The target was an ABM domain-containing protein from Bdelloidea, and the sequence used may be just one domain of it.

Target sequence: MSRSFIRCVVDIYVKPESIEKVRAILLKIVEDSRTEDGCVEYHLFENISDKFQFTFIEIWESEDAFEDHLQSDHIRQASVDVNGDLSKTPDIKRYKYVQVTSRKKNLSKISRFCTLI

The starting design was a 65-residue minibinder: MSPRDLFRAARRLFRAFRRNRRFRRRFRALAKALLRAAPSQGNNFLYAIMKSLYQRMLDDDRRRR

Here is the predicted structure of the unmutated complex.
Amino acid sequence: MSRSFIRCVVDIYVKPESIEKVRAILLKIVEDSRTEDGCVEYHLFENISDKFQFTFIEIWESEDAFEDHLQSDHIRQASVDVNGDLSKTPDIKRYKYVQVTSRKKNLSKISRFCTLI
Amino acid sequence: MSPRDLFRAARRLFRAFRRNRRFRRRFRALAKALLRAAPSQGNNFLYAIMKSLYQRMLDDDRRRR
Repeated sequence: MSRSFIRCVVDIYVKPESIEKVRAILLKIVEDSRTEDGCVEYHLFENISDKFQFTFIEIWESEDAFEDHLQSDHIRQASVDVNGDLSKTPDIKRYKYVQVTSRKKNLSKISRFCTLI
Repeated sequence: MSPRDLFRAARRLFRAFRRNRRFRRRFRALAKALLRAAPSQGNNFLYAIMKSLYQRMLDDDRRRR
């Protein structure tokens, strides 16, 4: 894992009357963001229990790449386009990776057995 | 977070003297957009963006110290 990569999670809360409009805008954000320098992954998810809540889950090569993304022309335009359509302030969080200890192969065999039961 | 809380955080960062002109210029541009659009029109997206940039500036200040 590169020591600069970060994961970003953005929760978006949409007013019921705006759901179709905002969903289209969020999908366009995914398309445009995937073309940006430093974008490793960019996905949009809908909360299964709350269809008015969406979440972006992203991977960027660096905090600078994510900061440039937040200030890009297409994000600025999207923020104008959704004006008045959100039910509360989006939550933007940045995470650094936590190194995971390697597993032994014997534990992998036990895990597969538990899955079959 | 209120607009006043955002400006208070920005003043604290300026007093800590950031040499990165790009951060100051970006912050002022976003603050101007926020003042023109967000409070009277409920633009929560711009607030979230500004908050994230503030967090990055605070994190950079902490790492420098």

The site combined a helical stretch of the target, running from E63 to V82, with a loop from N83 to P90 and the strand residues I12, I92 and R94. It offered acidic side chains such as E63, D64 and E67, and nonpolar ones such as L70, V82 and I92. All structures here were computed, so every effect on binding is a prediction and not a measurement.

Each variant carried one edit to the binder and was compared with the current lead, which at first was the starting design.

F45N replaced a phenylalanine in the binder's third helix that rested against target S79 and V82. The binder bearing F45N was predicted to engage the target less tightly than the current lead did. It could not be placed reliably on the target. A small, polar amide probably could not cover the surface that the ring had covered.

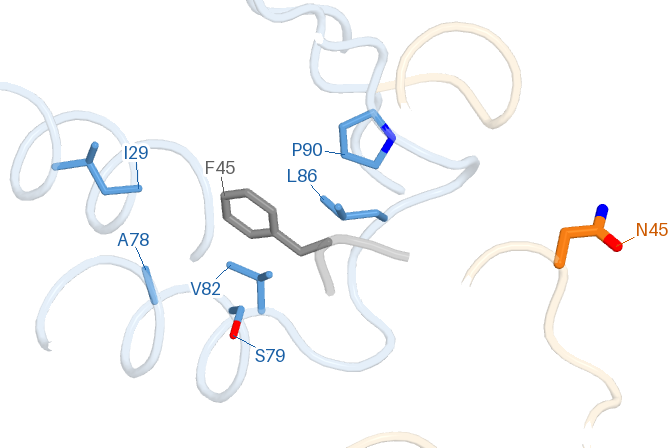
F45N overlaid on the earlier pose near target S79, V82 and L86, with the old side chain gray, the new one orange and target residues blue. Throughout, dashed lines are the polar contacts of just the one model drawn; some don't hold up in repeat predictions, and the text doesn't count them.

G42Y changed a binder loop glycine that only grazed target N83 and G84. The edit weakened predicted affinity, and no dependable model of the complex emerged. Glycine permits backbone angles that other residues resist, so the loop may have needed that freedom or lacked room for a ring.

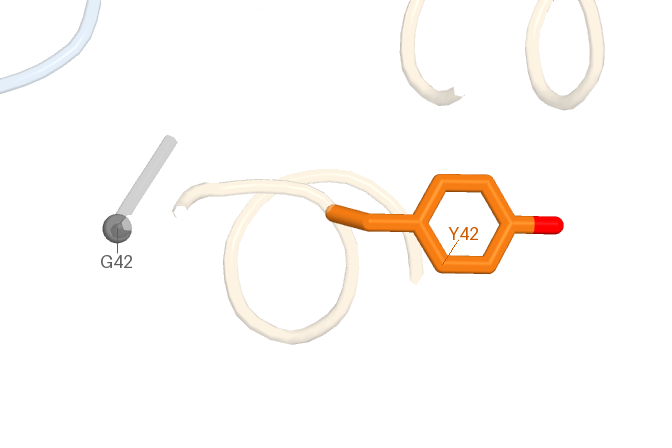
G42Y overlaid on the earlier pose, with no target residue near enough to be drawn.

A48V altered a third-helix alanine that sat against target P90 and I92. Taken alone, the variant was expected to bind less tightly than the current lead. Its position on the target was uncertain. Valine branches close to the backbone and may have crowded a close fit.

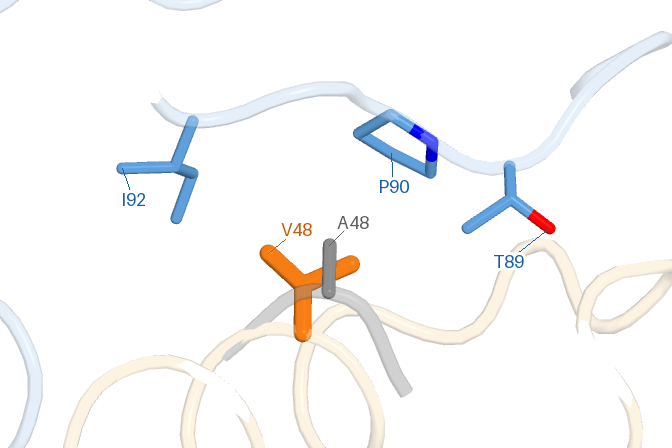
A48V beside target T89, P90 and I92.

A48F put an aromatic ring in place of the same alanine, facing target P90 and I92. With A48F, the modeled binder appeared to bind less tightly. Again there was no trustworthy arrangement, which suggested that this spot had little room for added bulk, even nonpolar bulk.

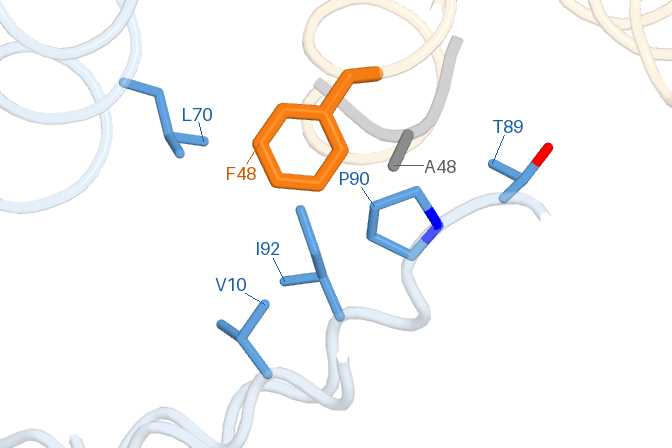
A48F among target V10, L70, T89, P90 and I92.

Q55N shortened a third-helix glutamine that lightly brushed target R94. The prediction was for a poorer binder than the current lead, and the complex could not be modeled with confidence. So faint a contact hardly explained this, though asparagine generally suits a helix less well than glutamine does.

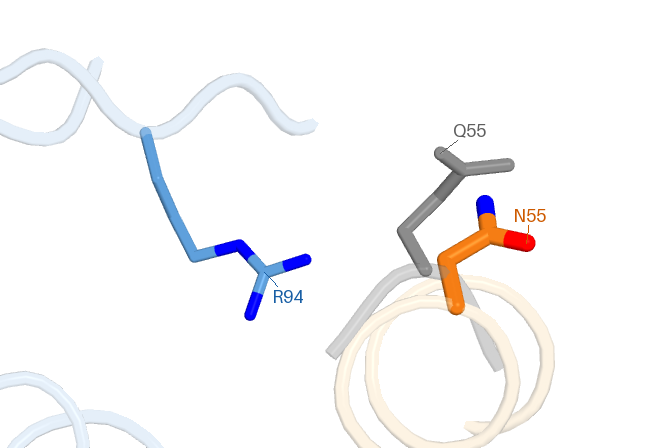
Q55N near target R94.

F23Y added a hydroxyl to a phenylalanine in the binder's second helix that had no lasting contact with the target. The binder bearing F23Y was predicted to engage the target more tightly than the current lead did. The tyrosine made no lasting contact either, so the contacts left the gain unexplained. The edit was carried forward, and this variant became the current lead.

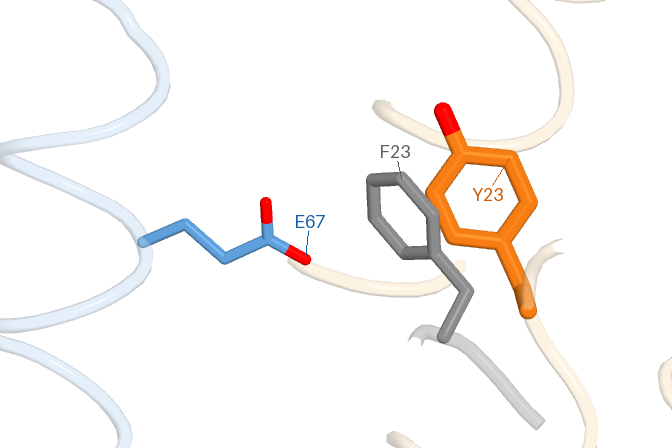
F23Y with target E67.

F27L swapped another second-helix phenylalanine, also without a consistent target contact, for leucine. This left computed affinity about as it was. The leucine likewise stayed clear of the target, and one nonpolar side chain apparently served as well as the other. The edit was not kept.

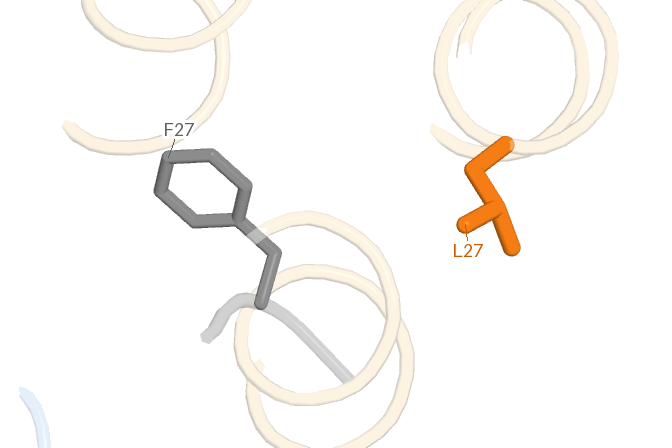
F27L with the old binder overlaid on the new pose and no target residue near enough to be drawn.

I49K placed a lysine where a third-helix isoleucine had leaned on target L70. On its own, the edit was expected to make binding far weaker than in the current lead. No reliable bound arrangement was found. A charged group next to a leucine would give up water without gaining a partner, a likely cost here.

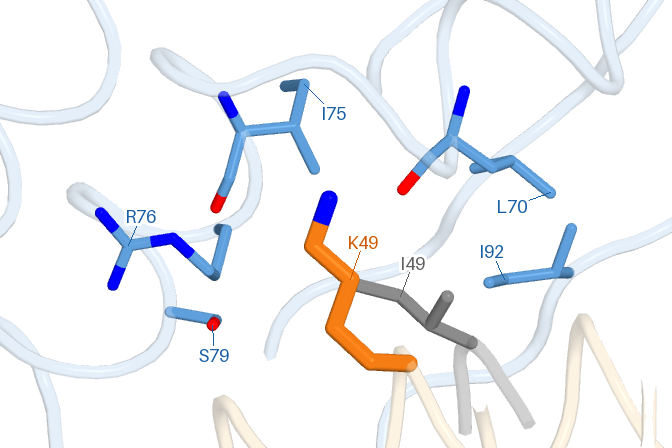
I49K overlaid on the earlier pose near target L70, I75, S79 and I92.

N44F replaced an asparagine early in the third helix that lay against target K88 and T89. With N44F, the modeled binder appeared to bind far more tightly. The ring spread along target L86, S87, K88 and T89. Elsewhere, binder Q41 gained a hydrogen bond to target K15 and a backbone-to-backbone one with G84, while binder R18 gained a salt bridge to target E67. A broad nonpolar face probably covered this loop better and helped seat the neighboring parts of the binder. The current lead now carried F23Y+N44F.

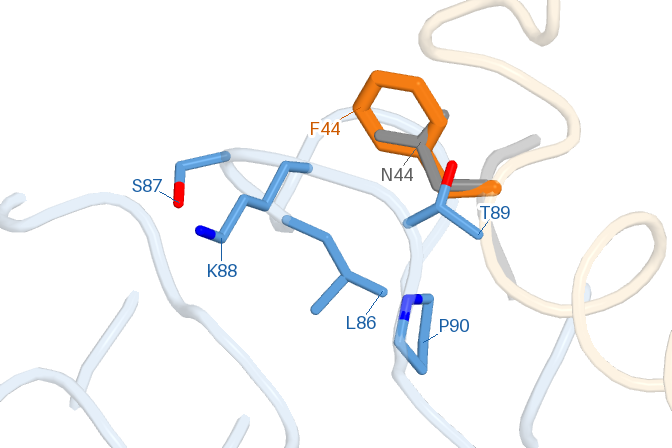
N44F along target L86, S87, K88, T89 and P90.

F44H exchanged that phenylalanine, lying along target L86 to T89, for histidine. The computed result was a much poorer binder than the current lead. Histidine still touched L86, K88 and T89 and formed hydrogen bonds with T89, including to its backbone. However, the S87 contact disappeared, as did the hydrogen bonds of binder Q41 and the contact of binder F45 with target I12, though a few contacts formed elsewhere. Both asparagine and histidine had fared below phenylalanine, suggesting that nonpolar coverage mattered more here than hydrogen bonding.

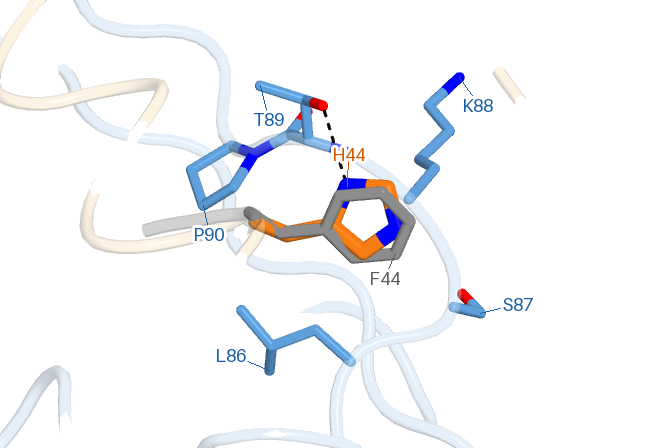
F44H along target L86, S87, K88, T89 and P90.

I49V trimmed one carbon from the isoleucine that met target L70. The binder bearing I49V was predicted to engage the target far less tightly than the current lead did. Valine still reached L70, but binder R18 lost its salt bridge to target E67 and its hydrogen bond to the backbone of D64. Together with the lysine result, this suggested that the position needed both nonpolar character and enough length to seat the helix.

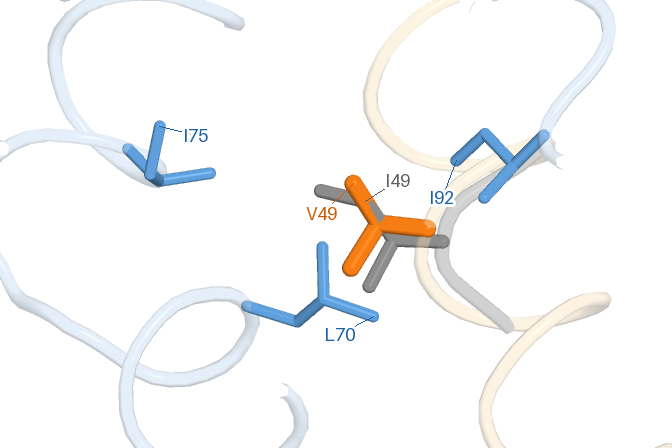
I49V near target L70, I75 and I92.

F14A removed a ring in the binder's first helix that lay against target E67. The edit sharply weakened predicted affinity. Alanine made no sustained contact, and binder R18 lost its hold on target D64. Binder R26 and F27 met target E67 instead, with F27 also reaching Q71. The ring had probably helped position the first helix, and the substitute contacts did not appear to compensate.

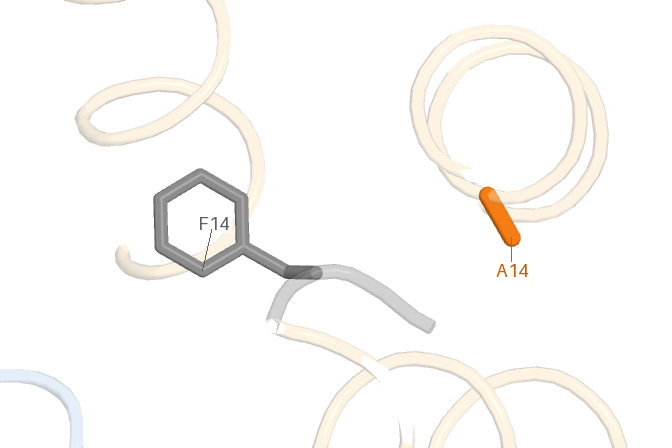
F14A with the old binder overlaid on the new pose and no target residue near enough to be drawn.

A48G took away the methyl group that nestled against target P90 and I92. Taken alone, the variant was expected to bind much less tightly than the current lead. Glycine only skimmed T89, P90 and I92. Binder R18 lost contacts with target D64 and E67, while binder F7 and R11 found new ones around target Q71. Glycine probably left a gap and loosened the helix. With valine and phenylalanine also predicted to be worse, alanine seemed to match the available space.

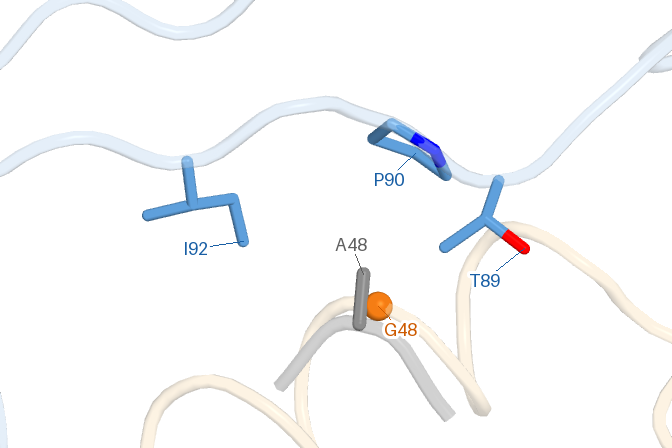
A48G beside target T89, P90 and I92.

L53N replaced a third-helix leucine that lay against target E67 and Q71. With L53N, the binder appeared in the modeling to bind far less tightly, and its placement was unreliable. Although both target residues are polar, their side chains have hydrocarbon stretches, which leucine probably covered better than asparagine could.

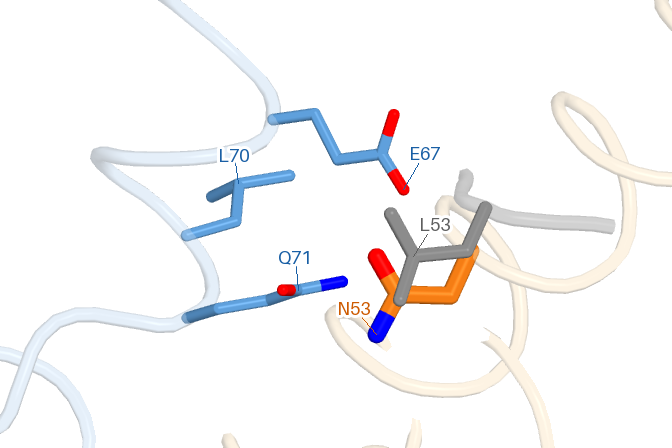
L53N among target E67, L70 and Q71.

Y47E put a glutamate in place of a third-helix tyrosine that made only glancing contact with target T89. The prediction was for a much poorer binder than the current lead. Glutamate settled against T89 and formed a hydrogen bond with it, and binder F7 and R11 gained contacts. However, binder R18 lost its bonds to target E67 and the D64 backbone, and binder Q41 lost its bond to target K15. The tyrosine may have supported the binder's own structure, though the contacts did not establish that.

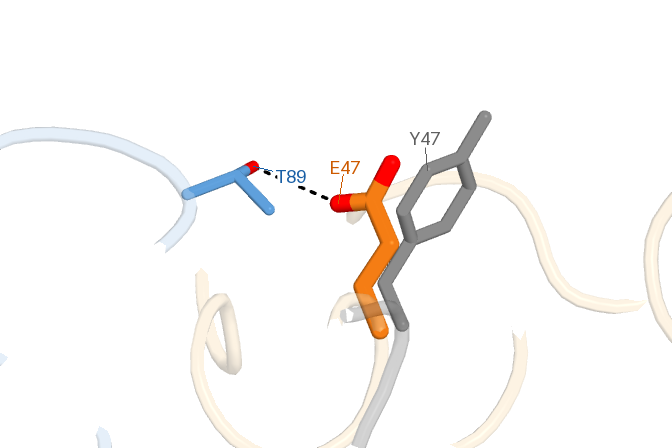
Y47E beside target T89.

F45T replaced the phenylalanine that, in the current lead, touched target I12 as well as S79 and V82. The binder bearing F45T was predicted to engage the target far less tightly, and no credible complex was obtained. Like asparagine before it, threonine was probably too small and polar to fill this largely nonpolar patch.

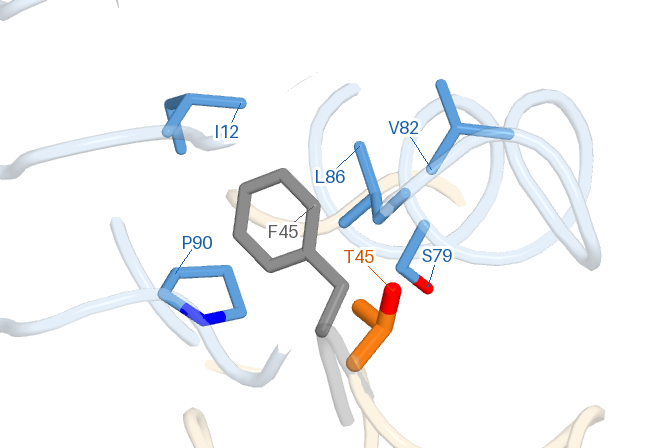
F45T overlaid on the earlier pose near target I12, S79, V82, L86 and P90.

P39K changed a binder loop proline that just brushed target T89. The edit weakened computed affinity. Lysine found no stable partner, binder Q41 lost its hydrogen bonds to target K15 and G84, and binder F14 left target E67. Binder F7 gained contacts, but binder R8 came close to the similarly charged target R76. Proline's rigidity may have held the loop in shape for Q41.

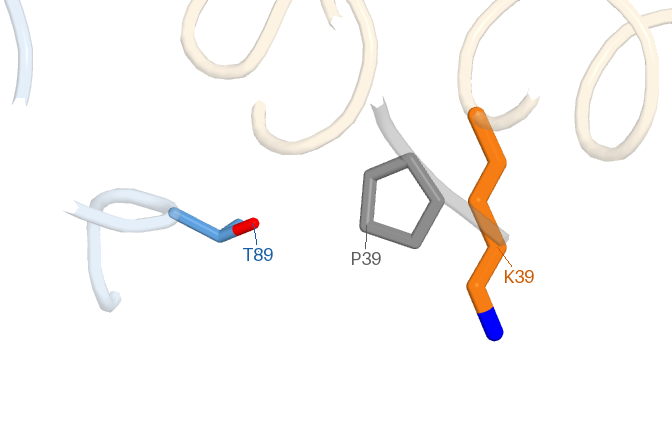
P39K near target T89.

The best design overall was F23Y+N44F. It was predicted to bind far more tightly than the starting design, and its interface was modeled with confidence.

Final sequence: MSPRDLFRAARRLFRAFRRNRRYRRRFRALAKALLRAAPSQGNFFLYAIMKSLYQRMLDDDRRRR

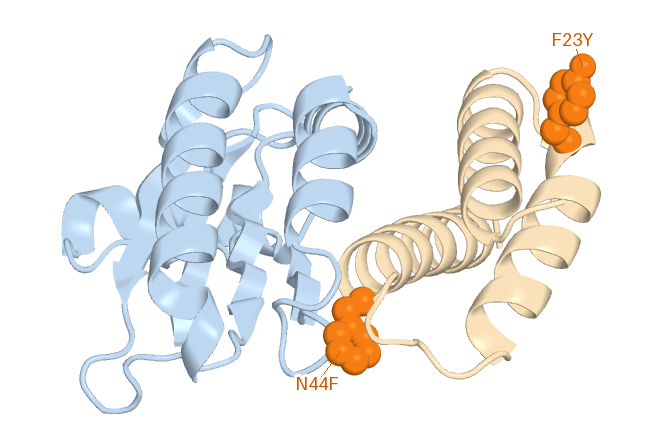
The whole final complex, with the target pale blue, the binder pale orange and side chains that differ from the start shown as orange spheres.

For this target, the predictions favored a closely fitted nonpolar face on the binder's third helix. That meant phenylalanine at 44 along the target's L86 to T89 loop, phenylalanine at 45 against I12, S79 and V82, and alanine at 48 against P90 and I92. It also meant isoleucine at 49 on target L70 and leucine at 53 across E67 and Q71. Outside that helix, they favored the ring of binder F14 against target E67, a loop retaining P39 and G42, and, for reasons the contacts did not reveal, tyrosine at 23.

Charged contacts bordered this face in the final model. Binder R18, R56 and R63 paired with the acidic cluster of target E63, D64, E67 and D68, and binder D59 paired with target R94, although no edit tested these directly. The predictions argued against smaller or polar side chains on the nonpolar face, any change of size at 48, and assuming that lightly contacting residues such as Y47 and Q55 were free to change. They did not favor new hydrogen bonds to target T89 that came at the expense of the wider fit.